Redesigning a minibinder for inosine/xanthosine triphosphatase

The target was inosine/xanthosine triphosphatase from Bacillota.

Target sequence: MKIVIGSMNKAKIQAVKEVFPEAVIVTEDADSGVSAQPFSDEETRQGAINRALSCLDTQDATFGIGLEGGVMFIGNQLYLCNWGALAFSDQLYTASGARIALPHEITEQLIQGRELGDVMDEFAKRKQVRQQEGAVGIFTSERISRRSMFRHVMELLRGQWEFTKEKKESKYRTRR

Starting binder, a 67-residue minibinder: SKRMDKIKAIAEKAKKMEDLTEQFGLYIAVINRLFKVPDDSPDAKEAERLIPIMQKNAREVLDKIRQ

The two are predicted to dock like this:
């Protein structure tokens, strides 16, 4: 089983490896086709889809995977969001992970032209938190990491694929 | 350039956007794209001119969101 992931990000790659330990993982720098900083569920989901489809079209991949982080307003407060897509044959599965409120200072940094990932890394460094946990670790008192958030999305995507596969196999065996 | 023309089109869409949160997101997208214009590009001076304008616009929208 060959999986192509449309990201060079280590936390995303590790999340895929943890959920698909049987797979050979290949990475690519796939274009999301959206803003470098997605600013809605819809834009973030589309970025994940675009990466997944691009990856499926390369080098005999079994699965193409896209994982995309973004932000969105809920009321007057900025939230982190994330989306994943799994492309297989002519099928596409999508799922999103948890939402978490971001400190208000993050919004000002985005106006200054900084990308969310860089701001989050700097914020984590200032609070002297371990780099592998990221700023999500700070906002959750180290209960949840960025990798864990992506891993949860990957579990949802794998579960959807397995559910569809099991339903088809049961139907065919029953209907011989 | 075609790239700068696309950036300006997004800015015009942001200007006309009625939904404040979408408007803010569009201005952030413009700002990010302007910062990625290379310093040695023919578009560099125009990008430098536009950045503070777009930042001011984004902050005004943010103030409205928070009211």
């Amino acid at each position: 089983m060959k999986i192509v992931i449309g990201s060079m990000n280590k936390a995303k790659i590790q999340a895929v490896k943890e959920v698909f330990p049987e797979a050979v993982i290949v990475t690519e720098d796939a274009d999301s086709g959206v803003s470098a900083q997605p600013f809605s569920d819809e834009e973030t989901r589309q970025g994940a889809i675009n990466r997944a489809l691009s990856c499926l079209d390369t080098q005999d991949a079994t699965f193409g995977i896209g994982l995309e982080g973004g932000v969105m307003f809920i009321g007057n407060q900025l939230y982190l969001c994330n989306w994943g897509a799994l492309a297989f044959s002519d099928q596409l599965y999508t799922a999103s992970g948890a939402r978490i409120a971001l400190p208000h200072e993050i919004t000002e940094q985005l106006i200054q032209g900084r990308e969310l990932g860089d701001v989050m890394d700097e914020f984590a460094k200032r609070k002297q938190v371990r780099q592998q946990e990221g700023a999500v670790g700070i906002f959750t008192s180290e209960r949840i990491s960025r990798r864990s958030m992506f891993r949860h999305v990957m579990e949802l995507l794998r579960g959807q694929w397995e559910f569809t596969k099991e339903k088809k196999e049961s139907k065919y065996r029953t209907r011989r | 350039s075609k790239r700068m023309d696309k950036i300006k089109a997004i800015a015009e869409k942001a200007k006309k956007m009625e939904d404040l949160t979408e408007q803010f997101g569009l201005y952030i997208a413009v700002i990010n794209r302007l910062f990625k214009v290379p310093d040695d590009s023919p578009d560099a001076k125009e990008a430098e001119r536009l950045i503070p304008i777009m930042q001011k616009n984004a902050r005004e929208v943010l103030d409205k969101i928070r009211q």

Every structure and every effect on binding described here was computed, not measured.

1. The first candidate was p.Phe24Ile/p.Gly25Ala. In the binder's second helix, Phe24 lay against target Phe39, Phe73, Thr107 and Ile111, while Gly25 grazed Phe39. With these edits, predicted engagement was preserved, and the starting design remained the incumbent. Ile24 kept only Phe73, but Ala25 settled against Phe39 and binder Asn32 hydrogen-bonded to target Ser35. Those gains may have offset the missing ring.

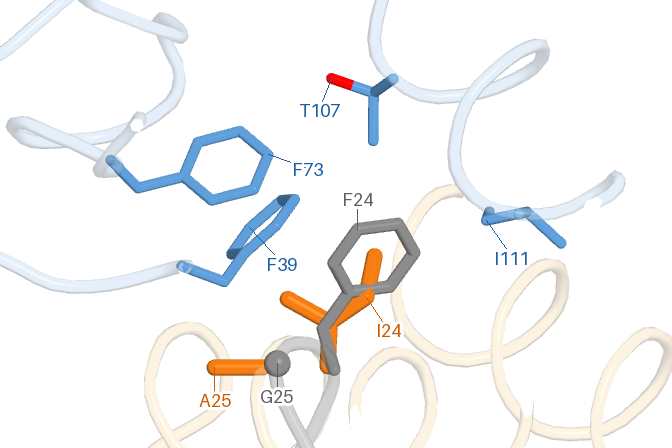
The p.Phe24Ile/p.Gly25Ala edits by target Phe39, Phe73, Thr107 and Ile111, with old side chains gray, new ones orange and target residues blue. In every panel, a dashed line is a polar contact in that particular model; the text follows the consensus of the predictions, so the two can differ.

2. Next came p.Lys16Ala/p.Gly25Lys/p.Ala29Glu. Binder Lys16, in the first helix, had no lasting target contact, while Gly25 and Ala29 brushed target Phe39 and Ser35, respectively. Swapping these in left the binder predicted to bind much like the incumbent, which stayed. Lys25 leaned on Phe39 and formed a salt bridge with target Glu43, but exposed charge pairs often gain little because water competes for them.

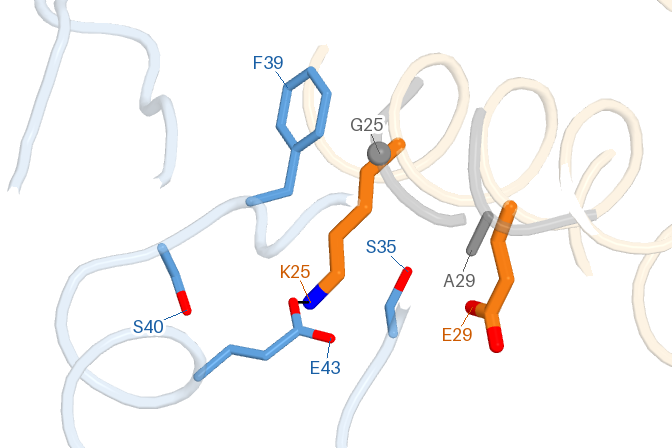
The p.Gly25Lys/p.Ala29Glu edits near target Ser35, Phe39 and Glu43.

3. The candidate p.Lys36Met/p.Arg59Lys changed both of the binder's salt-bridging residues. Lys36 paired with target Glu115, and Arg59, in the third helix, paired with target Glu108 while touching Ile111. In the model, the edits appeared to compromise binding and were dropped. Uncharged Met36 found no partner, and the shorter Lys59 kept only Ile111. Losing the bridges was a plausible cause, though their shares could not be separated.

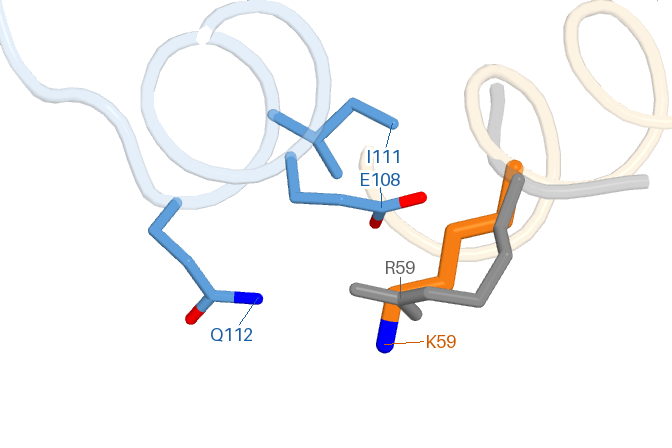
The p.Arg59Lys edit beside target Glu108, Ile111 and Gln112.

4. In p.Ile28Val/p.Arg59Lys, the same lysine edit accompanied a change to binder Ile28, which nestled against target Phe39, Leu110 and Ile111. Predicted affinity was diminished versus the incumbent, so neither edit was kept. Val28 lost Ile111, and Lys59 scarcely reached it and again missed Glu108. Both smaller side chains probably left this hydrophobic spot less well covered.

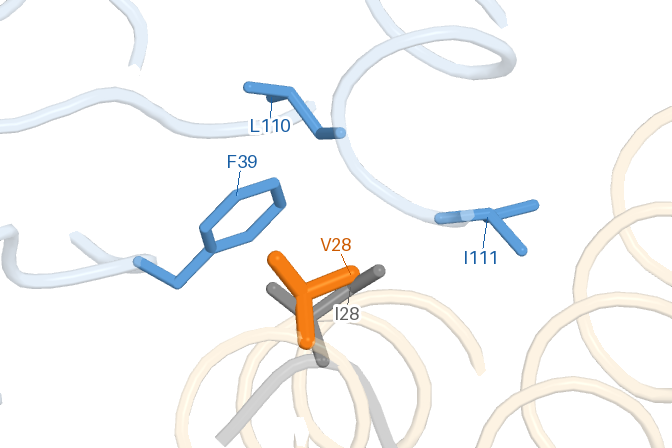
The p.Ile28Val edit among target Phe39, Leu110 and Ile111.

5. The edits p.Asn32Met/p.Phe35Lys sat late in the binder's second helix. Asn32 skimmed target Gln37, Gly113 and Arg114, and Phe35 rested on target Gln112 and Gly113. Set against the incumbent, this variant was a stronger predicted binder and took its place. Met32 fitted against Gln37, Gly113 and Glu115, while Lys35 kept Gly113 and hydrogen-bonded to the Gln112 backbone. Long, flexible side chains seemed to suit this loop-rich surface, although either edit could have driven the gain.

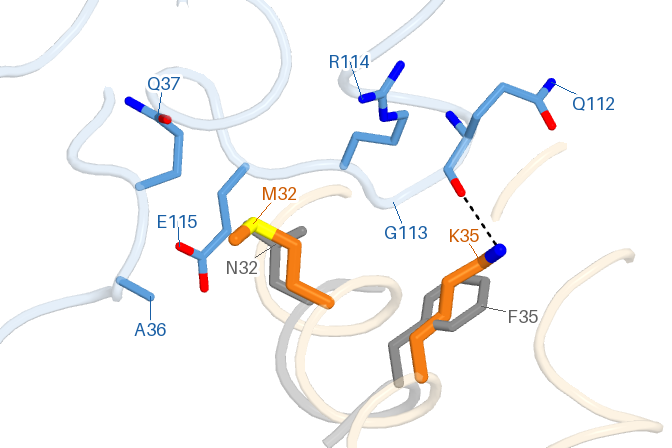
The p.Asn32Met/p.Phe35Lys edits by target Gln37, Gln112, Gly113 and Glu115.

6. The candidate p.Met32Asn/p.Ala58Ser/p.Arg59His reversed the new methionine and altered two third-helix residues. Binder Ala58 grazed target Ile111, and Arg59 now had Ile111 as its only firm contact. With these edits, predicted engagement was severely impaired, and the incumbent stayed. No reliable complex emerged to inspect. Giving up Met32's packing while putting a hydroxyl and a short polar ring beside Ile111 may have been too much.

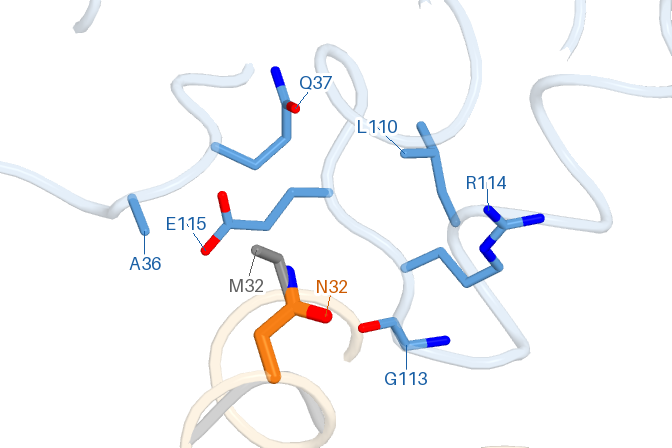
The p.Met32Asn edit, overlaid on the earlier pose, near target Gln37, Gly113 and Glu115.

7. Then came p.Thr21Ser/p.Arg59Tyr. Binder Thr21, early in the second helix, touched target Phe73, and Arg59 still lay on target Ile111. Swapping these in gave a stronger predicted binder, the new incumbent. Ser21 stayed against Phe73 and added a hydrogen bond to its backbone, while Tyr59 covered Ile111 and hydrogen-bonded to target Gln112. Each edit combined packing with a polar anchor, which likely outweighed binder Ile28 slipping off target Phe39.

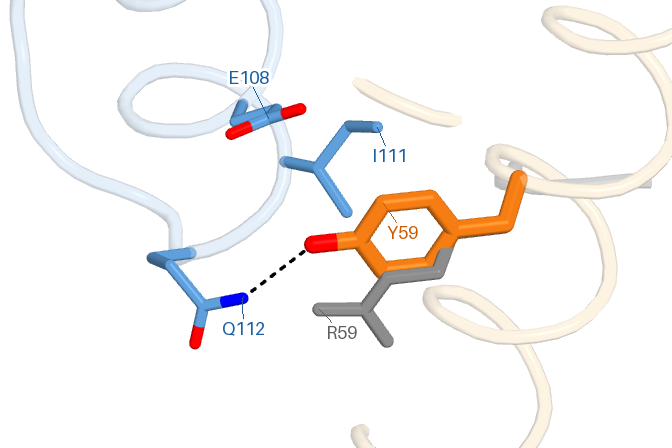
The p.Arg59Tyr edit beside target Glu108, Ile111 and Gln112.

8. The candidate p.Lys6Glu/p.Ala29Asp/p.Met54His changed one position in each binder helix. Lys6 and Met54 made no regular target contact, and Ala29 only brushed target Ser35. Computationally, the trio appeared to boost binding, and all three edits were carried forward. Asp29 sat more firmly against Ser35, while Glu6 and His54 remained out of contact. That small change did not clearly explain the gain.

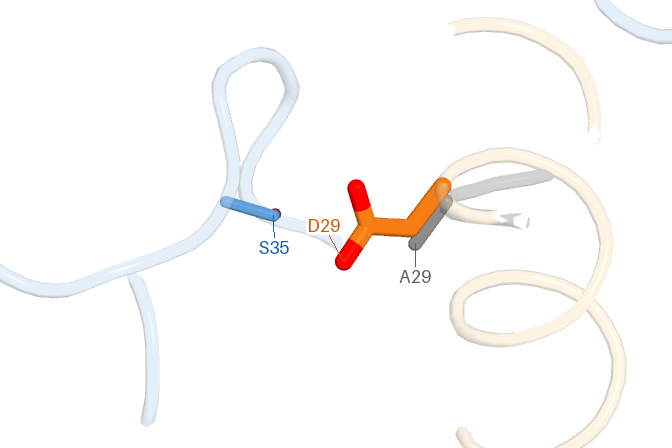
The p.Ala29Asp edit next to target Ser35.

9. In p.Glu22Asn/p.Ala58Glu, the edited binder residues were Glu22, close to the like-charged target Glu42, and Ala58, now snug against target Ile111. Predicted affinity fell far below the incumbent's, and the pair was discarded. The model could not place the binder with confidence. Removing a repulsion should be harmless in principle, so suspicion fell on Glu58, a larger, charged group against a hydrophobic side chain.

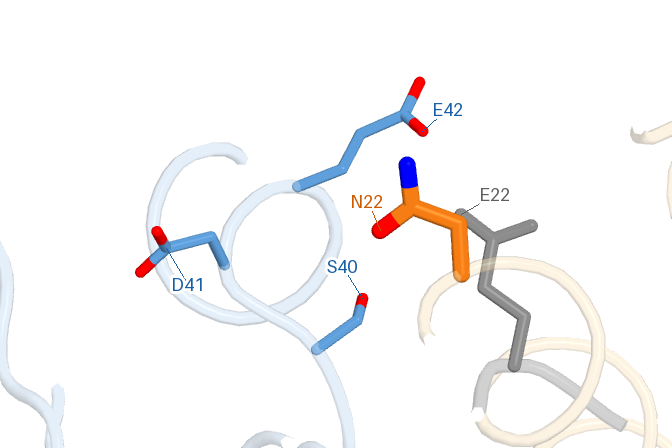
The p.Glu22Asn edit near target Ser40, Asp41 and Glu42.

10. Next was p.Phe24Leu/p.Asp29Glu/p.Lys36Ile. Binder Phe24 spanned target Phe39, Phe73, Thr107 and Ile111, Asp29 touched target Ser35, and Lys36 paired with target Glu115. This variant was a weaker predicted binder than the incumbent and was set aside. Glu29 added a hydrogen bond to the target's Ala36 backbone, but Leu24 lost Phe39 and Thr107, and Ile36 lost the salt bridge. Since isoleucine had been tolerated at position 24, the bridge was a reasonable suspect.

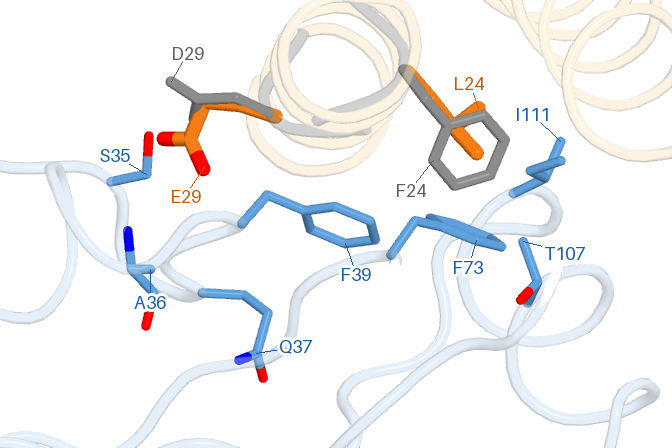
The p.Phe24Leu/p.Asp29Glu edits with target Ser35, Ala36, Phe39, Phe73, Thr107 and Ile111.

11. The candidate p.Lys35Gln/p.Gln55Tyr/p.Tyr59Leu changed three of the binder's hydrogen-bonding residues. Lys35 bonded to the target's Gln112 backbone, Gln55 to the Ile111 backbone, and Tyr59 to Gln112. With these edits, predicted engagement was badly impaired, and none was kept. Gln35 retained its bond, but Tyr55 and Leu59 merely rested on Ile111, and binder Lys36 lost its bridge to target Glu115. Hydrophobic contact alone apparently could not replace the polar anchors.

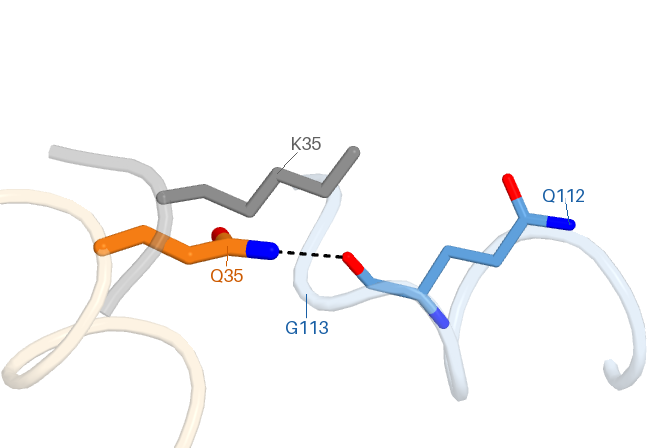
The p.Lys35Gln edit by target Gln112 and Gly113.

12. In p.Phe24Asp/p.Gly25Thr/p.Ile65Tyr, binder Phe24 and Gly25, both facing target Phe39, changed along with Ile65, which touched target Phe73 and Asn76 from the end of the third helix. Swapping these in gave a far weaker predicted binder, and the incumbent held. There was no trustworthy bound structure. Burying aspartate in Phe24's largely hydrophobic site was probably costly, though the bulkier Thr25 and Tyr65 could also have contributed.

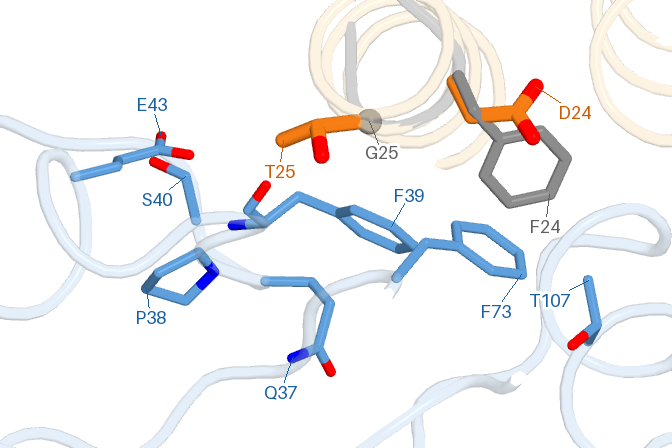
The p.Phe24Asp/p.Gly25Thr edits, overlaid on the earlier pose, near target Phe39, Phe73 and Thr107.

13. Then came p.Ser21Trp/p.Ile31Met. Binder Ser21 touched target Phe73 and bonded to its backbone, and Ile31 lay against target Ile111. In the model, these edits appeared to compromise binding heavily and were rejected. The binder's placement became uncertain, leaving no contacts to read. Tryptophan may have been too large for a site that had accepted threonine and serine, but Met31 was never tested alone.

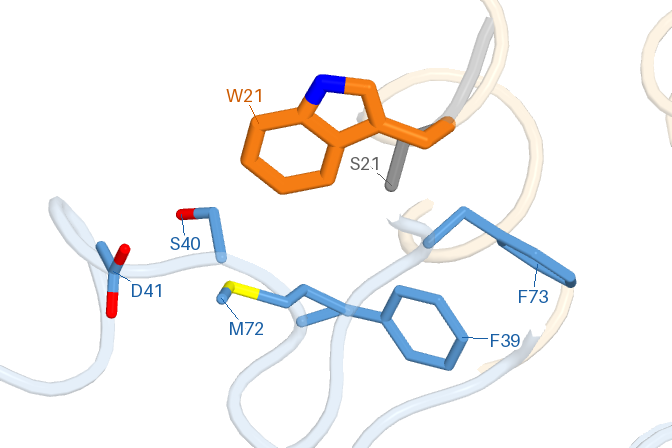
The p.Ser21Trp edit, overlaid on the earlier pose, by target Phe39, Met72 and Phe73.

14. The candidate p.Glu22Arg/p.Leu62Phe altered binder Glu22, near target Glu42, and Leu62, which met target Phe73 and Thr107 from the third helix. Predicted affinity was retained, and the incumbent stayed. Arg22 removed the like-charge pairing but only skimmed target Phe39 and Ser40, while Phe62 kept leucine's partners and added target His104. This suggested that the repulsion cost little and that position 62 had room for a ring.

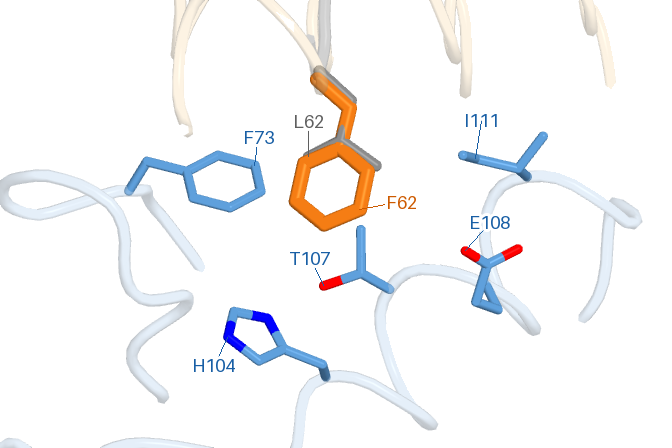
The p.Leu62Phe edit among target Phe73, His104 and Thr107.

15. Next was p.Lys35Tyr/p.Leu62Ile/p.Arg66Lys. Binder Lys35 bonded to the target's Gln112 backbone, Leu62 touched Phe73 and Thr107, and Arg66 grazed target Asn76, His104, Thr107 and Glu108. Against the incumbent, this variant was a much weaker predicted binder and was dropped. Ile62 kept its partners and Lys66 met Asn76, but Tyr35 lost the hydrogen bond. Binder Ser21, Asp29 and Met32 also lost packing, and binder Glu22 neared target Glu43, so the whole second helix may have shifted.

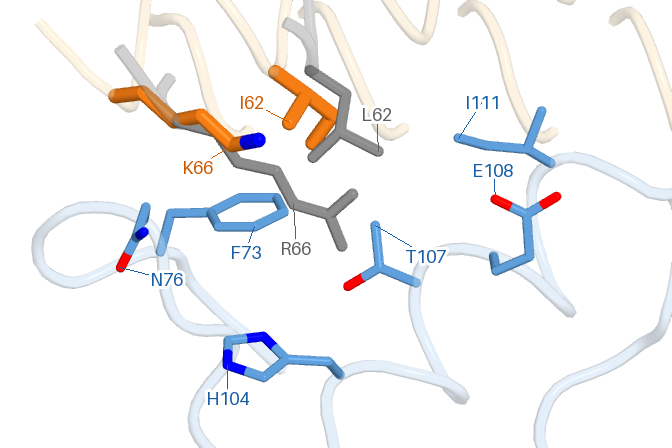
The p.Leu62Ile/p.Arg66Lys edits by target Phe73, Asn76, His104 and Thr107.

16. The candidate p.Gln55Arg/p.Ile65Trp enlarged two third-helix residues. Binder Gln55 touched target Ile111 and bonded to its backbone, while Ile65 met target Phe73 and Asn76. With these edits, predicted engagement was greatly impaired, and the incumbent remained. Yet Arg55 bonded to the backbones of both Ile111 and Gln112, and Trp65 added a bond to the target's Gly75 backbone. Although binder Asp29 left target Ser35, the contacts did not explain so large a drop.

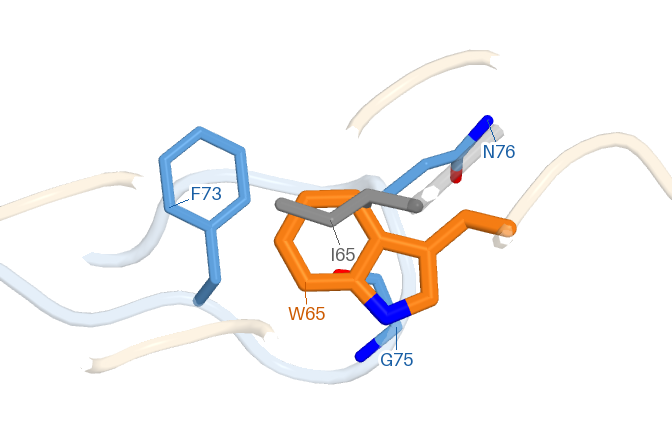
The p.Ile65Trp edit by target Phe73, Gly75 and Asn76.

17. In p.Gly25Lys/p.Ile65Gln, binder Gly25 had been grazing target Phe39, and Ile65 touching target Phe73 and Asn76. Swapping these in gave a weaker predicted binder, which was not kept. Lys25 contacted Phe39 and bonded to target Ser35 and Glu43, and Gln65 added target Gly75, but binder Ser21 lost its backbone bond, and Asp29 and Met32 lost packing. Lys25 had been tolerated in an earlier background, which pointed tentatively to polar glutamine suiting Phe73 poorly.

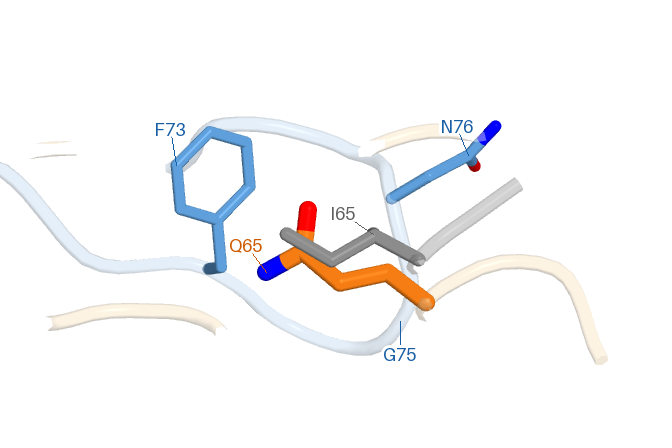
The p.Ile65Gln edit by target Phe73, Gly75 and Asn76.

The best design overall was candidate 8, carrying p.Lys6Glu/p.Thr21Ser/p.Ala29Asp/p.Asn32Met/p.Phe35Lys/p.Met54His/p.Arg59Tyr. It was predicted to bind far better than the start, with a confidently modelled interface.

Final sequence: SKRMDEIKAIAEKAKKMEDLSEQFGLYIDVIMRLKKVPDDSPDAKEAERLIPIHQKNAYEVLDKIRQ

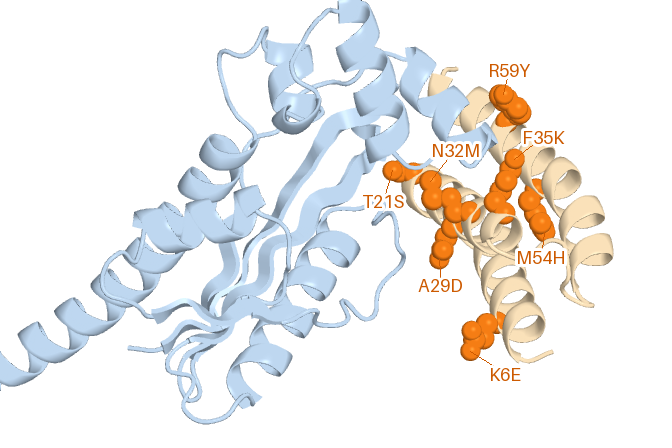
The final complex, with the target pale blue, the binder pale orange and side chains that differ from the start as orange spheres.

For this target, the predictions favored hydrophobic cover for Phe39, Phe73, Leu110 and Ile111. Binder Phe24, Ile28, Ile31, Leu62 and Ile65 supplied it, with small Ala58 tucked against Ile111. Isoleucine at 24 and phenylalanine at 62 were tolerated.

Around that core, the predictions favored well-placed polar anchors on the binder: small Ser21 for the target's Phe73 backbone, Gln55 for the Ile111 backbone, Lys35 and Tyr59 for Gln112, and Lys36 for Glu115. Flexible Met32 and short Asp29 accompanied gains along the target's loops.

Every candidate changed several residues, so the warnings are inferences. The predictions argued against acids at binder positions 24 and 58, great bulk at 21, a shorter side chain at 28, large aromatics or glutamine at 65, and giving up the bonds made by 35, 36, 55 and 59. They favored preserving this fit over simply adding contacts.